Our target was a DUF177 domain-containing protein from a Flavobacteriales bacterium, possibly just one domain of it. Its site spanned helices, strands and loops, and mixed hydrophobic side chains with acidic ones. We began with a 63-residue minibinder made of two helices joined by a loop.

Target sequence: MEEFNIKIKGVADGKHYHSFVIDDSFFNDYNNSEIKNANILASVTLEKKLDRLSLFVNLDGKVNNMLCDICAEKISLDINSKNRIQIHDDENNFQNKDEEVLCINPSEKEINIKHLLFEFVNLALPTKRQHKINADGTSNCNQEMLDLISKYTNPTKNMSDPRWDKLKTIK

Starting binder: MSKLMKRLLEHLKKRYSEQYIFASAILERAKKSKKFKPTKEKIKQAQSLKKQAEDFLEFYKSL

Co-folded model of the target and the binder:
């Protein structure tokens, strides 16, 4: 199912809209993907403005069957991101740019964005992958695991990474 | 060590191993590719993800 192609030659000035679904089969091409189950809408806008081409990529959806970094039970995570890519046909014209750039050969009539989508999805994963904390302060994590972890916590110093620094006292 | 704690550590080892591979691939492509130019911010993010993974995996080896 190779549908992540966008025509870039012969397009009129203005905005051109594309929609792609990132589902489970998307990740079959990636041997070491953390993500295996997903339902994400990729809304992609190609904008041609005179000789400039830009892609705007909006991701909105969920990844499922991930594991909580606190209790190792299943969680779903929200994916929301917006990314901009400039498309250039000259590698040497983008020095000192602070924008993501994709260089293409002038003869290319389309681009495939599957790998860029893969990177955008993974970079959109939250750094804290854990069950929600309820409004009353209680965690939706497995309580037996929370109790167990509390026995290993060393509260006497600032942690450099609070998600797993608590585990440094495991003997 | 409890079975629950062992399961958590195995999850984290797998997670950070995959994160290391993912972040390293971004950095390697950015270094080698003439066609793909990520932002400074994306490079910084990949470097941070790689270091986070390295730190965990080093801790894991010490167990």
């Amino acid at each position: 199912m190779e549908e992540f192609n966008i025509k870039i030659k012969g397009v009129a000035d203005g905005k051109h809209y594309h929609s792609f679904v990132i589902d489970d089969s998307f990740f079959n091409d990636y041997n070491n993907s953390e993500i295996k189950n997903a339902n994400i809408l990729a809304s992609v806008t190609l904008e041609k403005k005179l000789d400039r081409l830009s892609l705007f990529v909006n991701l909105d959806g969920k990844v499922n069957n991930m594991l909580c970094d606190i209790c190792a039970e299943k969680i779903s995570l929200d994916i929301n991101s917006k990314n901009r890519i400039q498309i250039h046909d000259d590698e040497n014209n983008f020095q000192n740019k602070d924008e993501e750039v994709l260089c293409i050969n002038p003869s290319e009539k389309e681009i495939n964005i599957k790998h860029l989508l893969f990177e955008f999805v993974n970079l959109a994963l939250p750094t804290k992958r854990q069950h929600k904390i309820n409004a009353d302060g209680t965690s939706n994590c497995n309580q037996e695991m929370l109790d167990l972890i509390s026995k290993y916590t060393n509260p006497t110093k600032n942690m450099s990474d609070p998600r797993w620094d608590k585990l440094k006292t495991i003997k | 060590m409890s079975k629950l704690m062992k399961r958590l550590l195995e999850h984290l080892k797998k997670r950070y191993s995959e994160q290391y591979i993912f972040a390293s691939a971004i950095l390697e492509r950015a270094k080698k590719s003439k066609k793909f130019k990520p932002t400074k911010e994306k490079i910084k993010q990949a470097q941070s993800l790689k270091k986070q993974a390295e730190d965990f995996l080093e801790f894991y080896k010490s167990l």

Every structure and outcome here came from computation, and none from the lab. At each step, replacements were made in the parent sequence, meaning the best binder so far, and judged against it.

## Step 1: Met5

Grafting p.Met5Lys onto the parent sequence loosened its predicted grip. In the first helix, Met5 had rested against the target's Leu148, Ile149, Tyr152, Leu167 and Ile170. That hydrophobic patch presumably suited a charge poorly: the binder docked differently, with lysine forming a salt bridge to target Glu119.

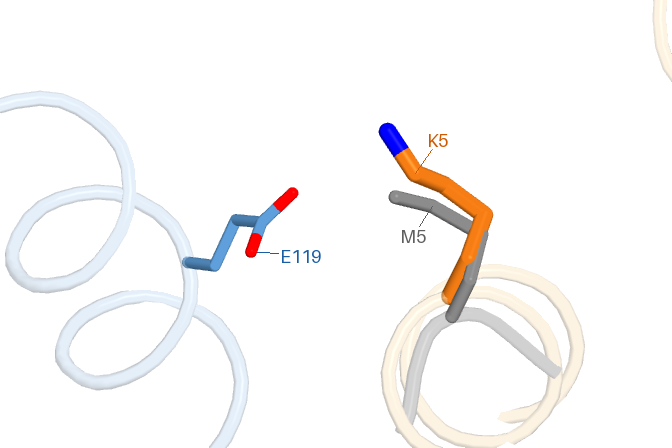
Here is p.Met5Lys near Glu119, the old binder overlaid on the new pose, with the old side chain gray, the new orange and target residues blue. Dashes in these pictures mark polar contacts in a single prediction; only those that persist from model to model count as bonds in the text.

## Step 2: Leu4 and Arg15

Where p.Leu4Phe and p.Arg15Trp were made, predicted affinity slipped. Position 4 left the target's Glu144 for Cys71, Leu148 and Ile149, while keeping Met145. Tryptophan reached target Glu34, Met66 and Leu125 but gave up arginine's salt bridge to Asp69, a plausible cost, though the replacements were not tested separately.

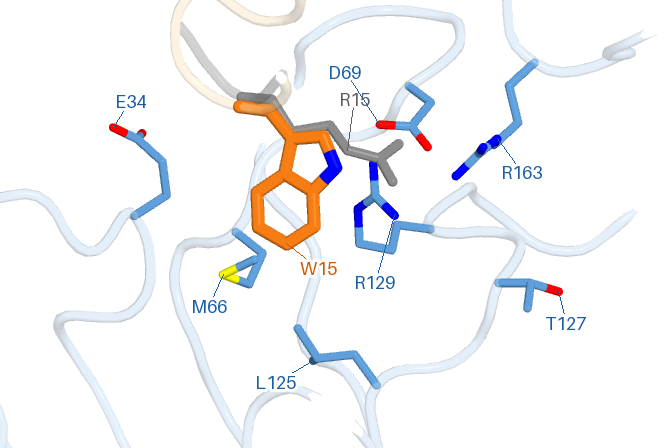
This shows p.Arg15Trp among target Glu34, Asp69 and Arg129.

## Step 3: Phe36 and Lys42

Against the target, the form with p.Phe36Val and p.Lys42His was predicted to perform worse than the parent. Phe36, in the loop, had leaned on target Glu100 and Leu116, while Lys42, in the second helix, had paired with Glu100 and Glu119. In a different pose, valine only grazed Glu144 and histidine met Ala72. Either loss could have mattered.

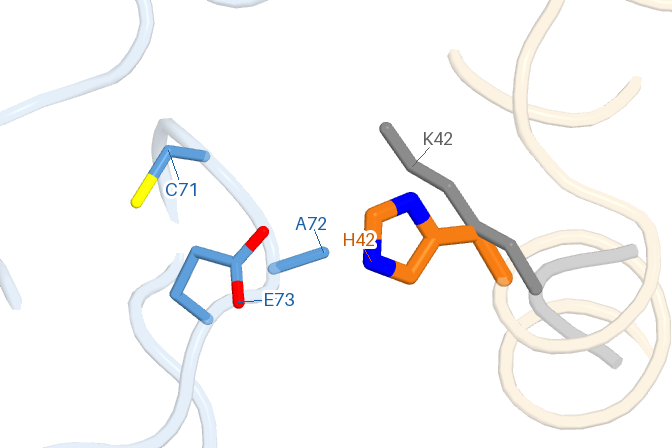
Here p.Lys42His appears with target Cys71, Ala72 and Glu73.

## Step 4: Lys40 and Lys42

With p.Lys40Arg and p.Lys42His, predicted binding was severely compromised. Position 40 had no stable contact before or after. The pose changed again, and His42 merely brushed target Ala72 and Glu73. Histidine is shorter than lysine and mostly uncharged, so I would suspect the lost salt bridges, although it never appeared alone.

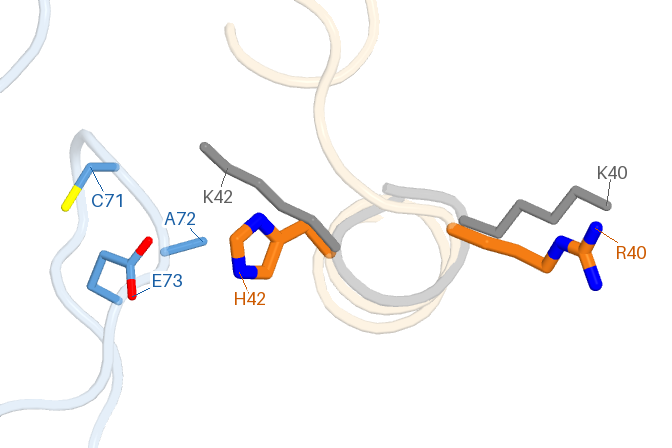
We see p.Lys40Arg and p.Lys42His with target Cys71, Ala72 and Glu73.

## Step 5: Lys40 and Gln45

The binder with p.Lys40Phe and p.Gln45Arg roughly matched the parent in predicted binding. Phe40 scarcely reached target Lys97. Arg45, like the glutamine, lay against target Leu123 and hydrogen-bonded to its backbone, so little had changed.

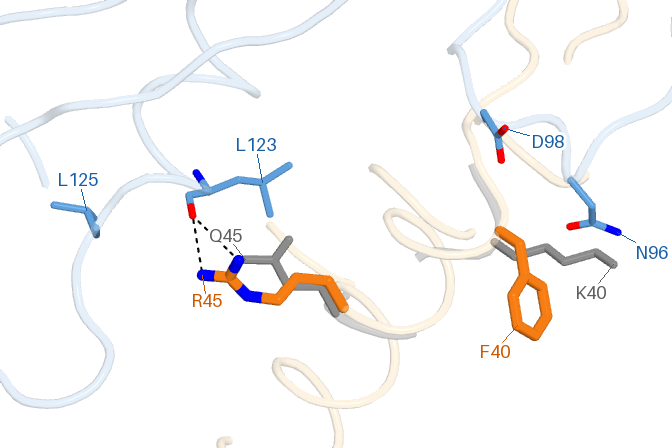
This shows p.Lys40Phe and p.Gln45Arg with target Asn96, Asp98 and Leu123.

## Step 6: Phe22 and Leu63

What happened with p.Phe22Trp and p.Leu63Tyr was that predicted binding went down. Phe22 had nestled among the target's Phe118, Glu119, Asn122 and Leu123. Tryptophan, perhaps too bulky there, ended up by Asp69, Ile70 and Ile149 in another pose. The binder's last residue also lost target Ile170, so the cause remained uncertain.

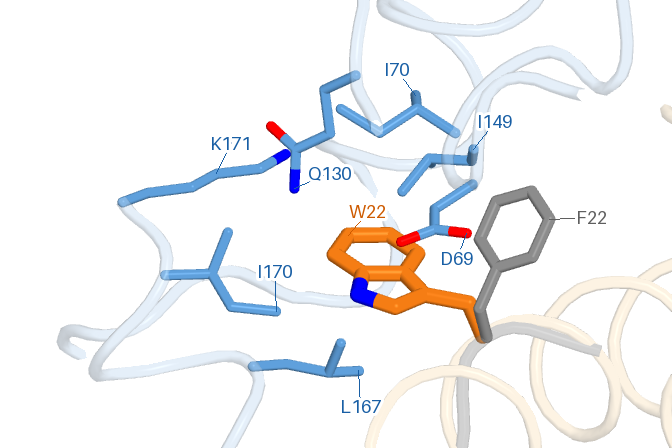
Here p.Phe22Trp appears with target Asp69, Ile70 and Ile149.

## Step 7: Arg15

Grafting p.Arg15Tyr onto the parent sequence sharply loosened its predicted grip, and no reliable pose emerged. Arg15 had paired with target Asp69, despite the like charges of Arg129 and Arg163 nearby. Tyrosine cannot make that salt bridge, which suggested that the attraction outweighed the repulsion.

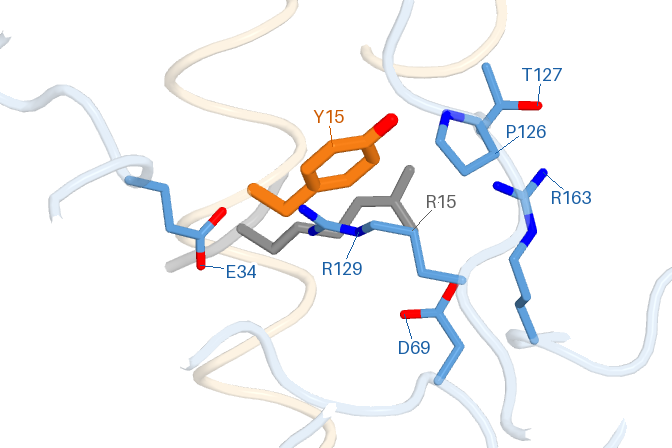
This shows p.Arg15Tyr with target Asp69, Arg129 and Arg163.

## Step 8: Phe56

Where p.Phe56Leu was made, predicted affinity was about preserved. The smaller side chain no longer held target Trp164, and the binder's Gln45 lost its hydrogen bond, while Leu63 gained target Arg163. The ring at position 56 seemed dispensable.

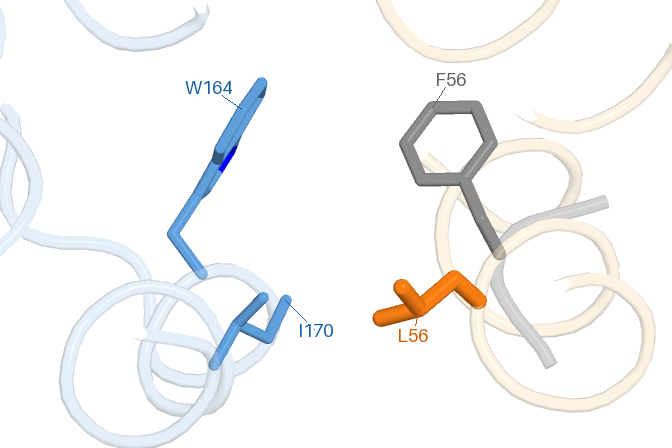
We see p.Phe56Leu with target Trp164 and Ile170.

## Step 9: Gln45

The p.Gln45Arg form, now on its own, was predicted to perform on a par with the parent. Both side chains can donate a hydrogen bond to a backbone oxygen, and both engaged target Leu123 alike.

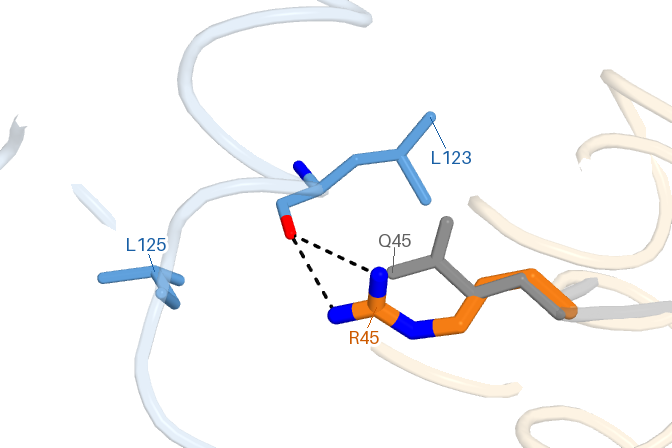
Here p.Gln45Arg sits by target Leu123 and Leu125.

## Step 10: Pro38 and Phe59

With p.Pro38Ser and p.Phe59Tyr, binding would probably have been compromised, according to the prediction. Pro38 had only skimmed target Glu100, whereas Phe59 had lain against Trp164, Leu167 and Lys168. In the altered pose, neither new residue held a contact. A floppier loop or a poorly placed hydroxyl might have been responsible.

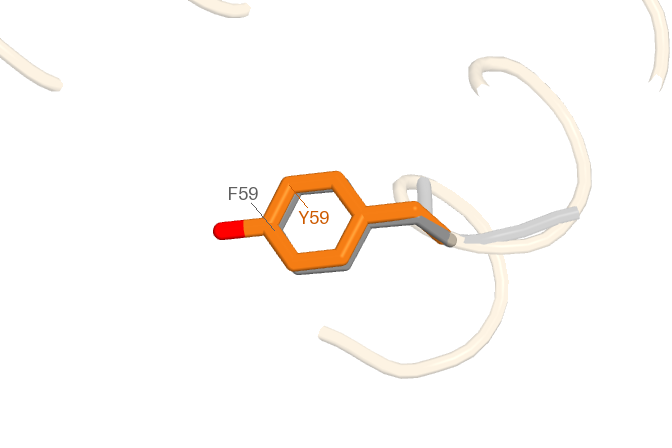
This shows p.Phe59Tyr, with no target residue near enough to draw.

## Step 11: Gln52

The binder with p.Gln52His underperformed the parent by a wide predicted margin. Gln52 had just grazed target Arg163 and Trp164, and histidine found no steady partner. The pose shifted, separating the binder's Phe36 and Thr39 from target Glu100. The slight original contacts did not explain so large a drop.

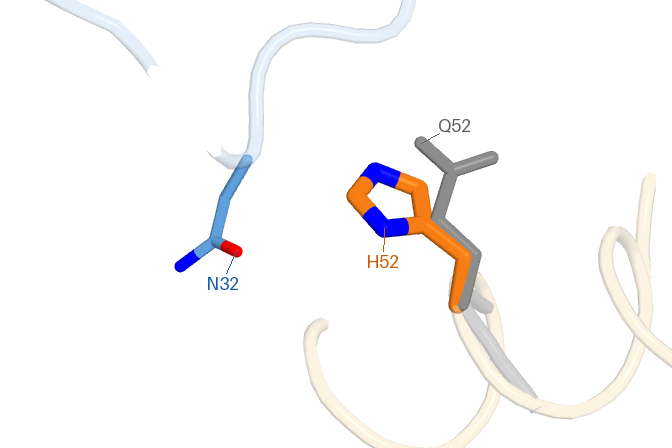
We see p.Gln52His with target Asn32.

## Step 12: Leu8

With p.Leu8Ile, predicted binding essentially stayed put. Position 8 traded the target's Ile70, Ala72 and Met145 for Cys71 and Leu167. This surface apparently accepted either shape of aliphatic side chain.

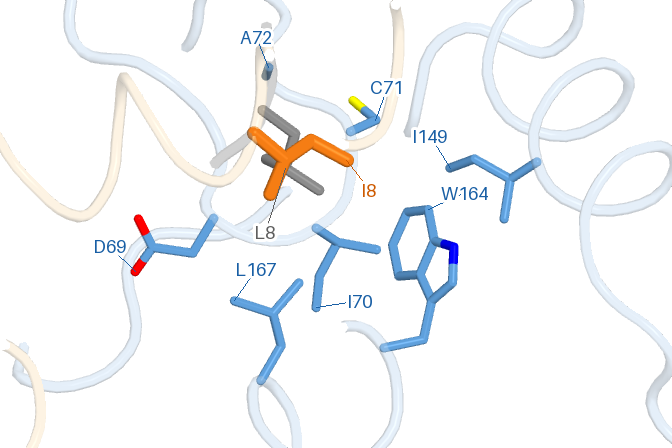
Here p.Leu8Ile lies among target Ile70, Cys71, Ala72 and Leu167.

## Step 13: Ile26

Grafting p.Ile26Arg onto the parent sequence left its predicted grip about unchanged. Arginine kept isoleucine's packing against target Glu119 and Leu123 and added salt bridges to Glu100 and Glu119. But the binder's Lys42 lost its own bridge to Glu119, so the two may simply have competed.

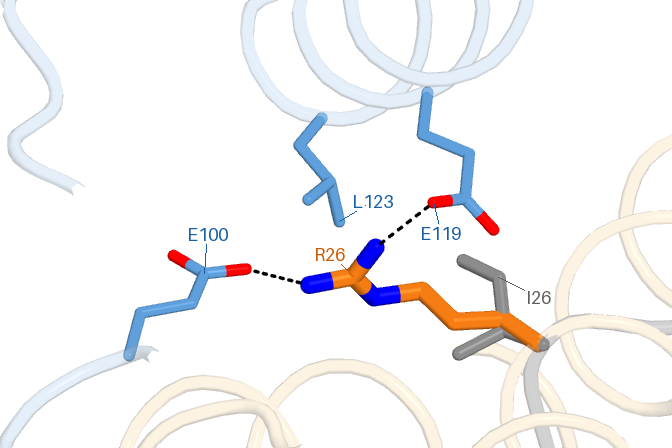
This shows p.Ile26Arg with target Glu100, Glu119 and Leu123.

## Step 14: Lys34

Where p.Lys34Arg was made, predicted affinity climbed. In the loop, lysine had merely rested against target Glu91, whereas arginine formed a salt bridge with it, probably helped by its longer reach and broad charged tip. This became the parent sequence.

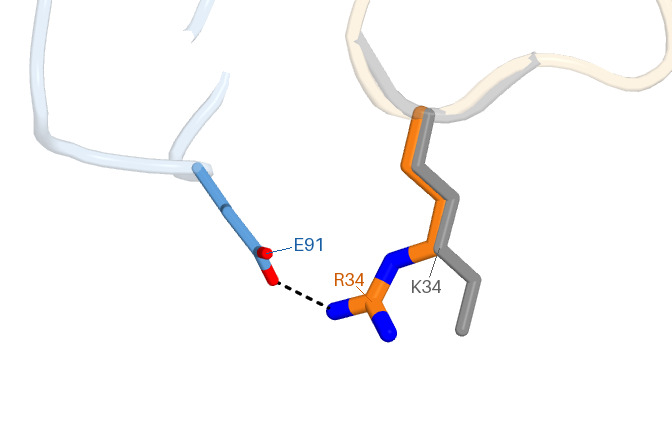
We see p.Lys34Arg beside target Glu91.

## Step 15: Arg7 and Phe36

The form with p.Arg7Lys and p.Phe36Tyr was predicted to perform better than the new parent. Position 7 exchanged a salt bridge to target Glu73 for packing against Ala72. Tyr36 kept the ring against target Glu100 and added a hydrogen bond to it. That bond was an appealing explanation, but neither replacement was isolated. Both were carried forward.

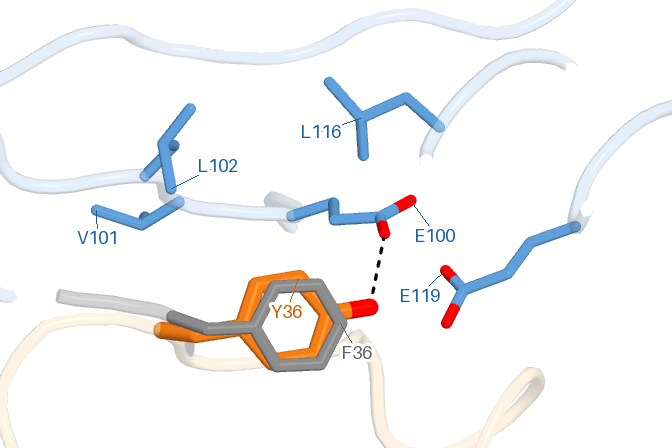
Here p.Phe36Tyr sits near target Glu100, Leu116 and Glu119.

## Step 16: Leu9 and Lys37

With p.Leu9Phe and p.Lys37Arg, predicted binding was largely untouched. Phe9 reached target Leu167, where leucine had lacked a steady contact. Arg37 kept the backbone pairing with target Val101 and added hydrogen bonds to the backbones of Phe94 and Lys97. Meanwhile the binder's Phe59 lost target Trp164, possibly offsetting those additions. The parent stayed.

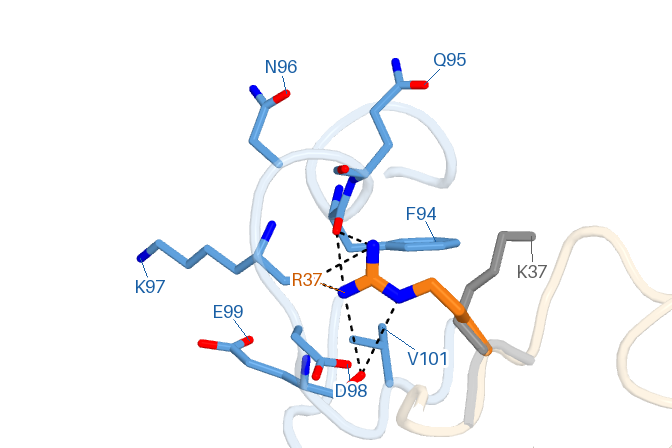
This shows p.Lys37Arg with target Phe94, Lys97 and Val101.

## Step 17: Arg15 and Gln45

The binder with p.Arg15Met and p.Gln45Glu underperformed the parent in predicted binding. Methionine touched target Glu34 and Arg163 but abandoned Asp69, and the binder's His11 lost its hydrogen bond to target Leu67. Glu45 still lay against target Leu123 without bonding to its backbone. Both replacements removed polar links, so either could have contributed.

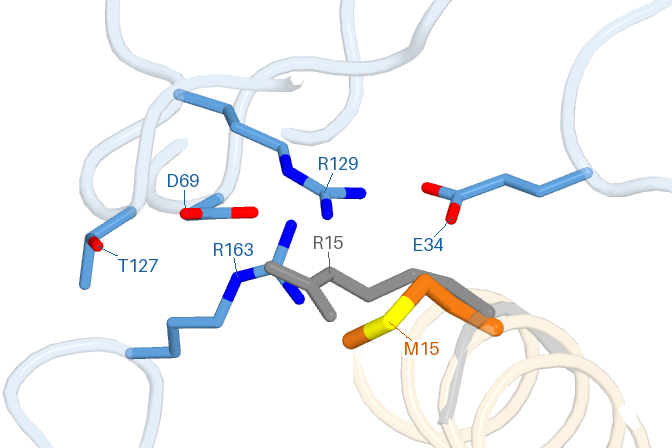
We see p.Arg15Met with target Glu34, Asp69 and Arg163.

## Step 18: Glu18 and Gln52

With p.Glu18Tyr and p.Gln52Glu, predicted binding stayed roughly put. Tyr18 removed a like-charge encounter with target Glu34 and covered Asn32 through Glu34, while Glu52 gained a salt bridge to target Arg163. However, the binder's Ile21 and Ile26 lost target Asn32 and Glu119 respectively, which may have cancelled any benefit.

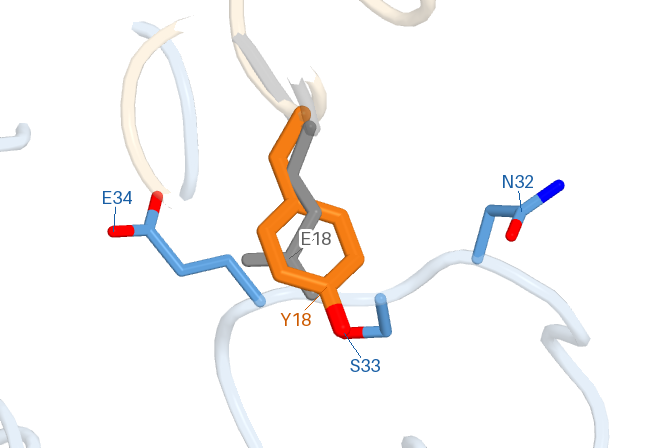
Here p.Glu18Tyr lies along target Asn32, Ser33 and Glu34.

## Step 19: Met5

Grafting p.Met5Phe onto the parent sequence left its predicted grip much the same. The ring kept the target's Leu148 and Tyr152 and also reached Met145, Ile149, Leu167 and Ile170. Recalling the lysine, we could infer that hydrophobic character mattered here more than extra coverage.

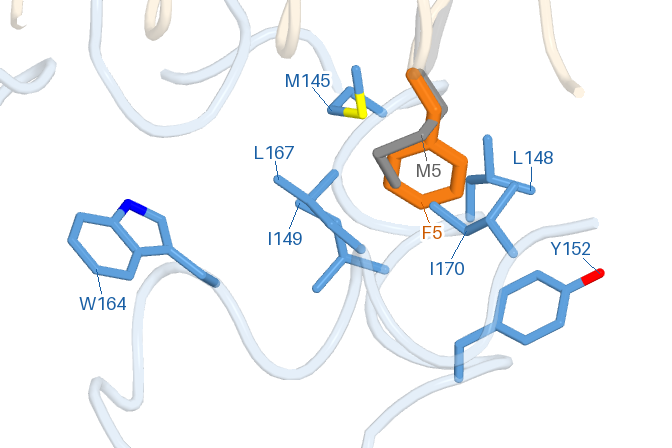
This shows p.Met5Phe among target Leu148, Ile149, Tyr152 and Leu167.

## The resulting binder

The best design was the one from step 15, carrying p.Arg7Lys, p.Lys34Arg and p.Phe36Tyr. It was predicted to bind better than the starting binder, with a confidently modelled interface.

Final binder: MSKLMKKLLEHLKKRYSEQYIFASAILERAKKSRKYKPTKEKIKQAQSLKKQAEDFLEFYKSL

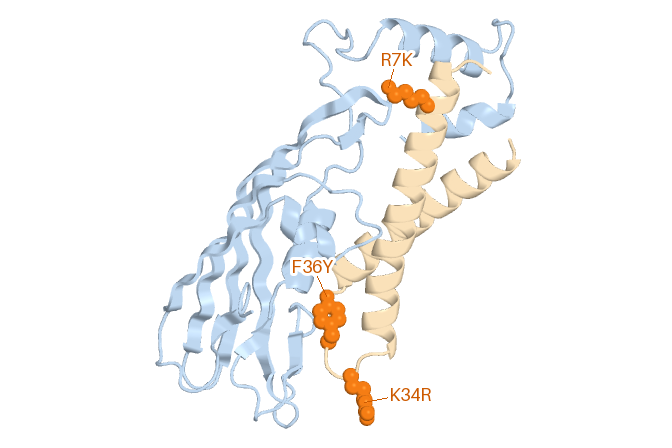
The whole final complex shows the target in pale blue, the binder in pale orange and the changed side chains as orange spheres.

So what did this target want? Along the binder's first helix, the predictions favored hydrophobic side chains at positions 4, 5 and 8, facing the target around Met145 and Leu148. They favored arginine at 15 for target Asp69, and retained Phe22 against target Phe118 and Leu123.

In the loop, they favored Arg34, although its bridge to target Glu91 was not a steady feature of the final model, and Tyr36 against target Glu100, introduced together with Lys7. In the second helix, the preferred design kept Lys42 between target Glu100 and Glu119, a hydrogen-bond donor at 45 for target Leu123, and Phe59 against target Trp164.

The predictions argued against lysine at binder position 5, uncharged residues at 15 and histidine at 52, and more tentatively against histidine at 42, tryptophan at 22 and tyrosine at 59. Adding contacts often brought no predicted gain, so the approach they favored was to preserve the hydrophobic patches and charge pairs while making small, conservative replacements around them.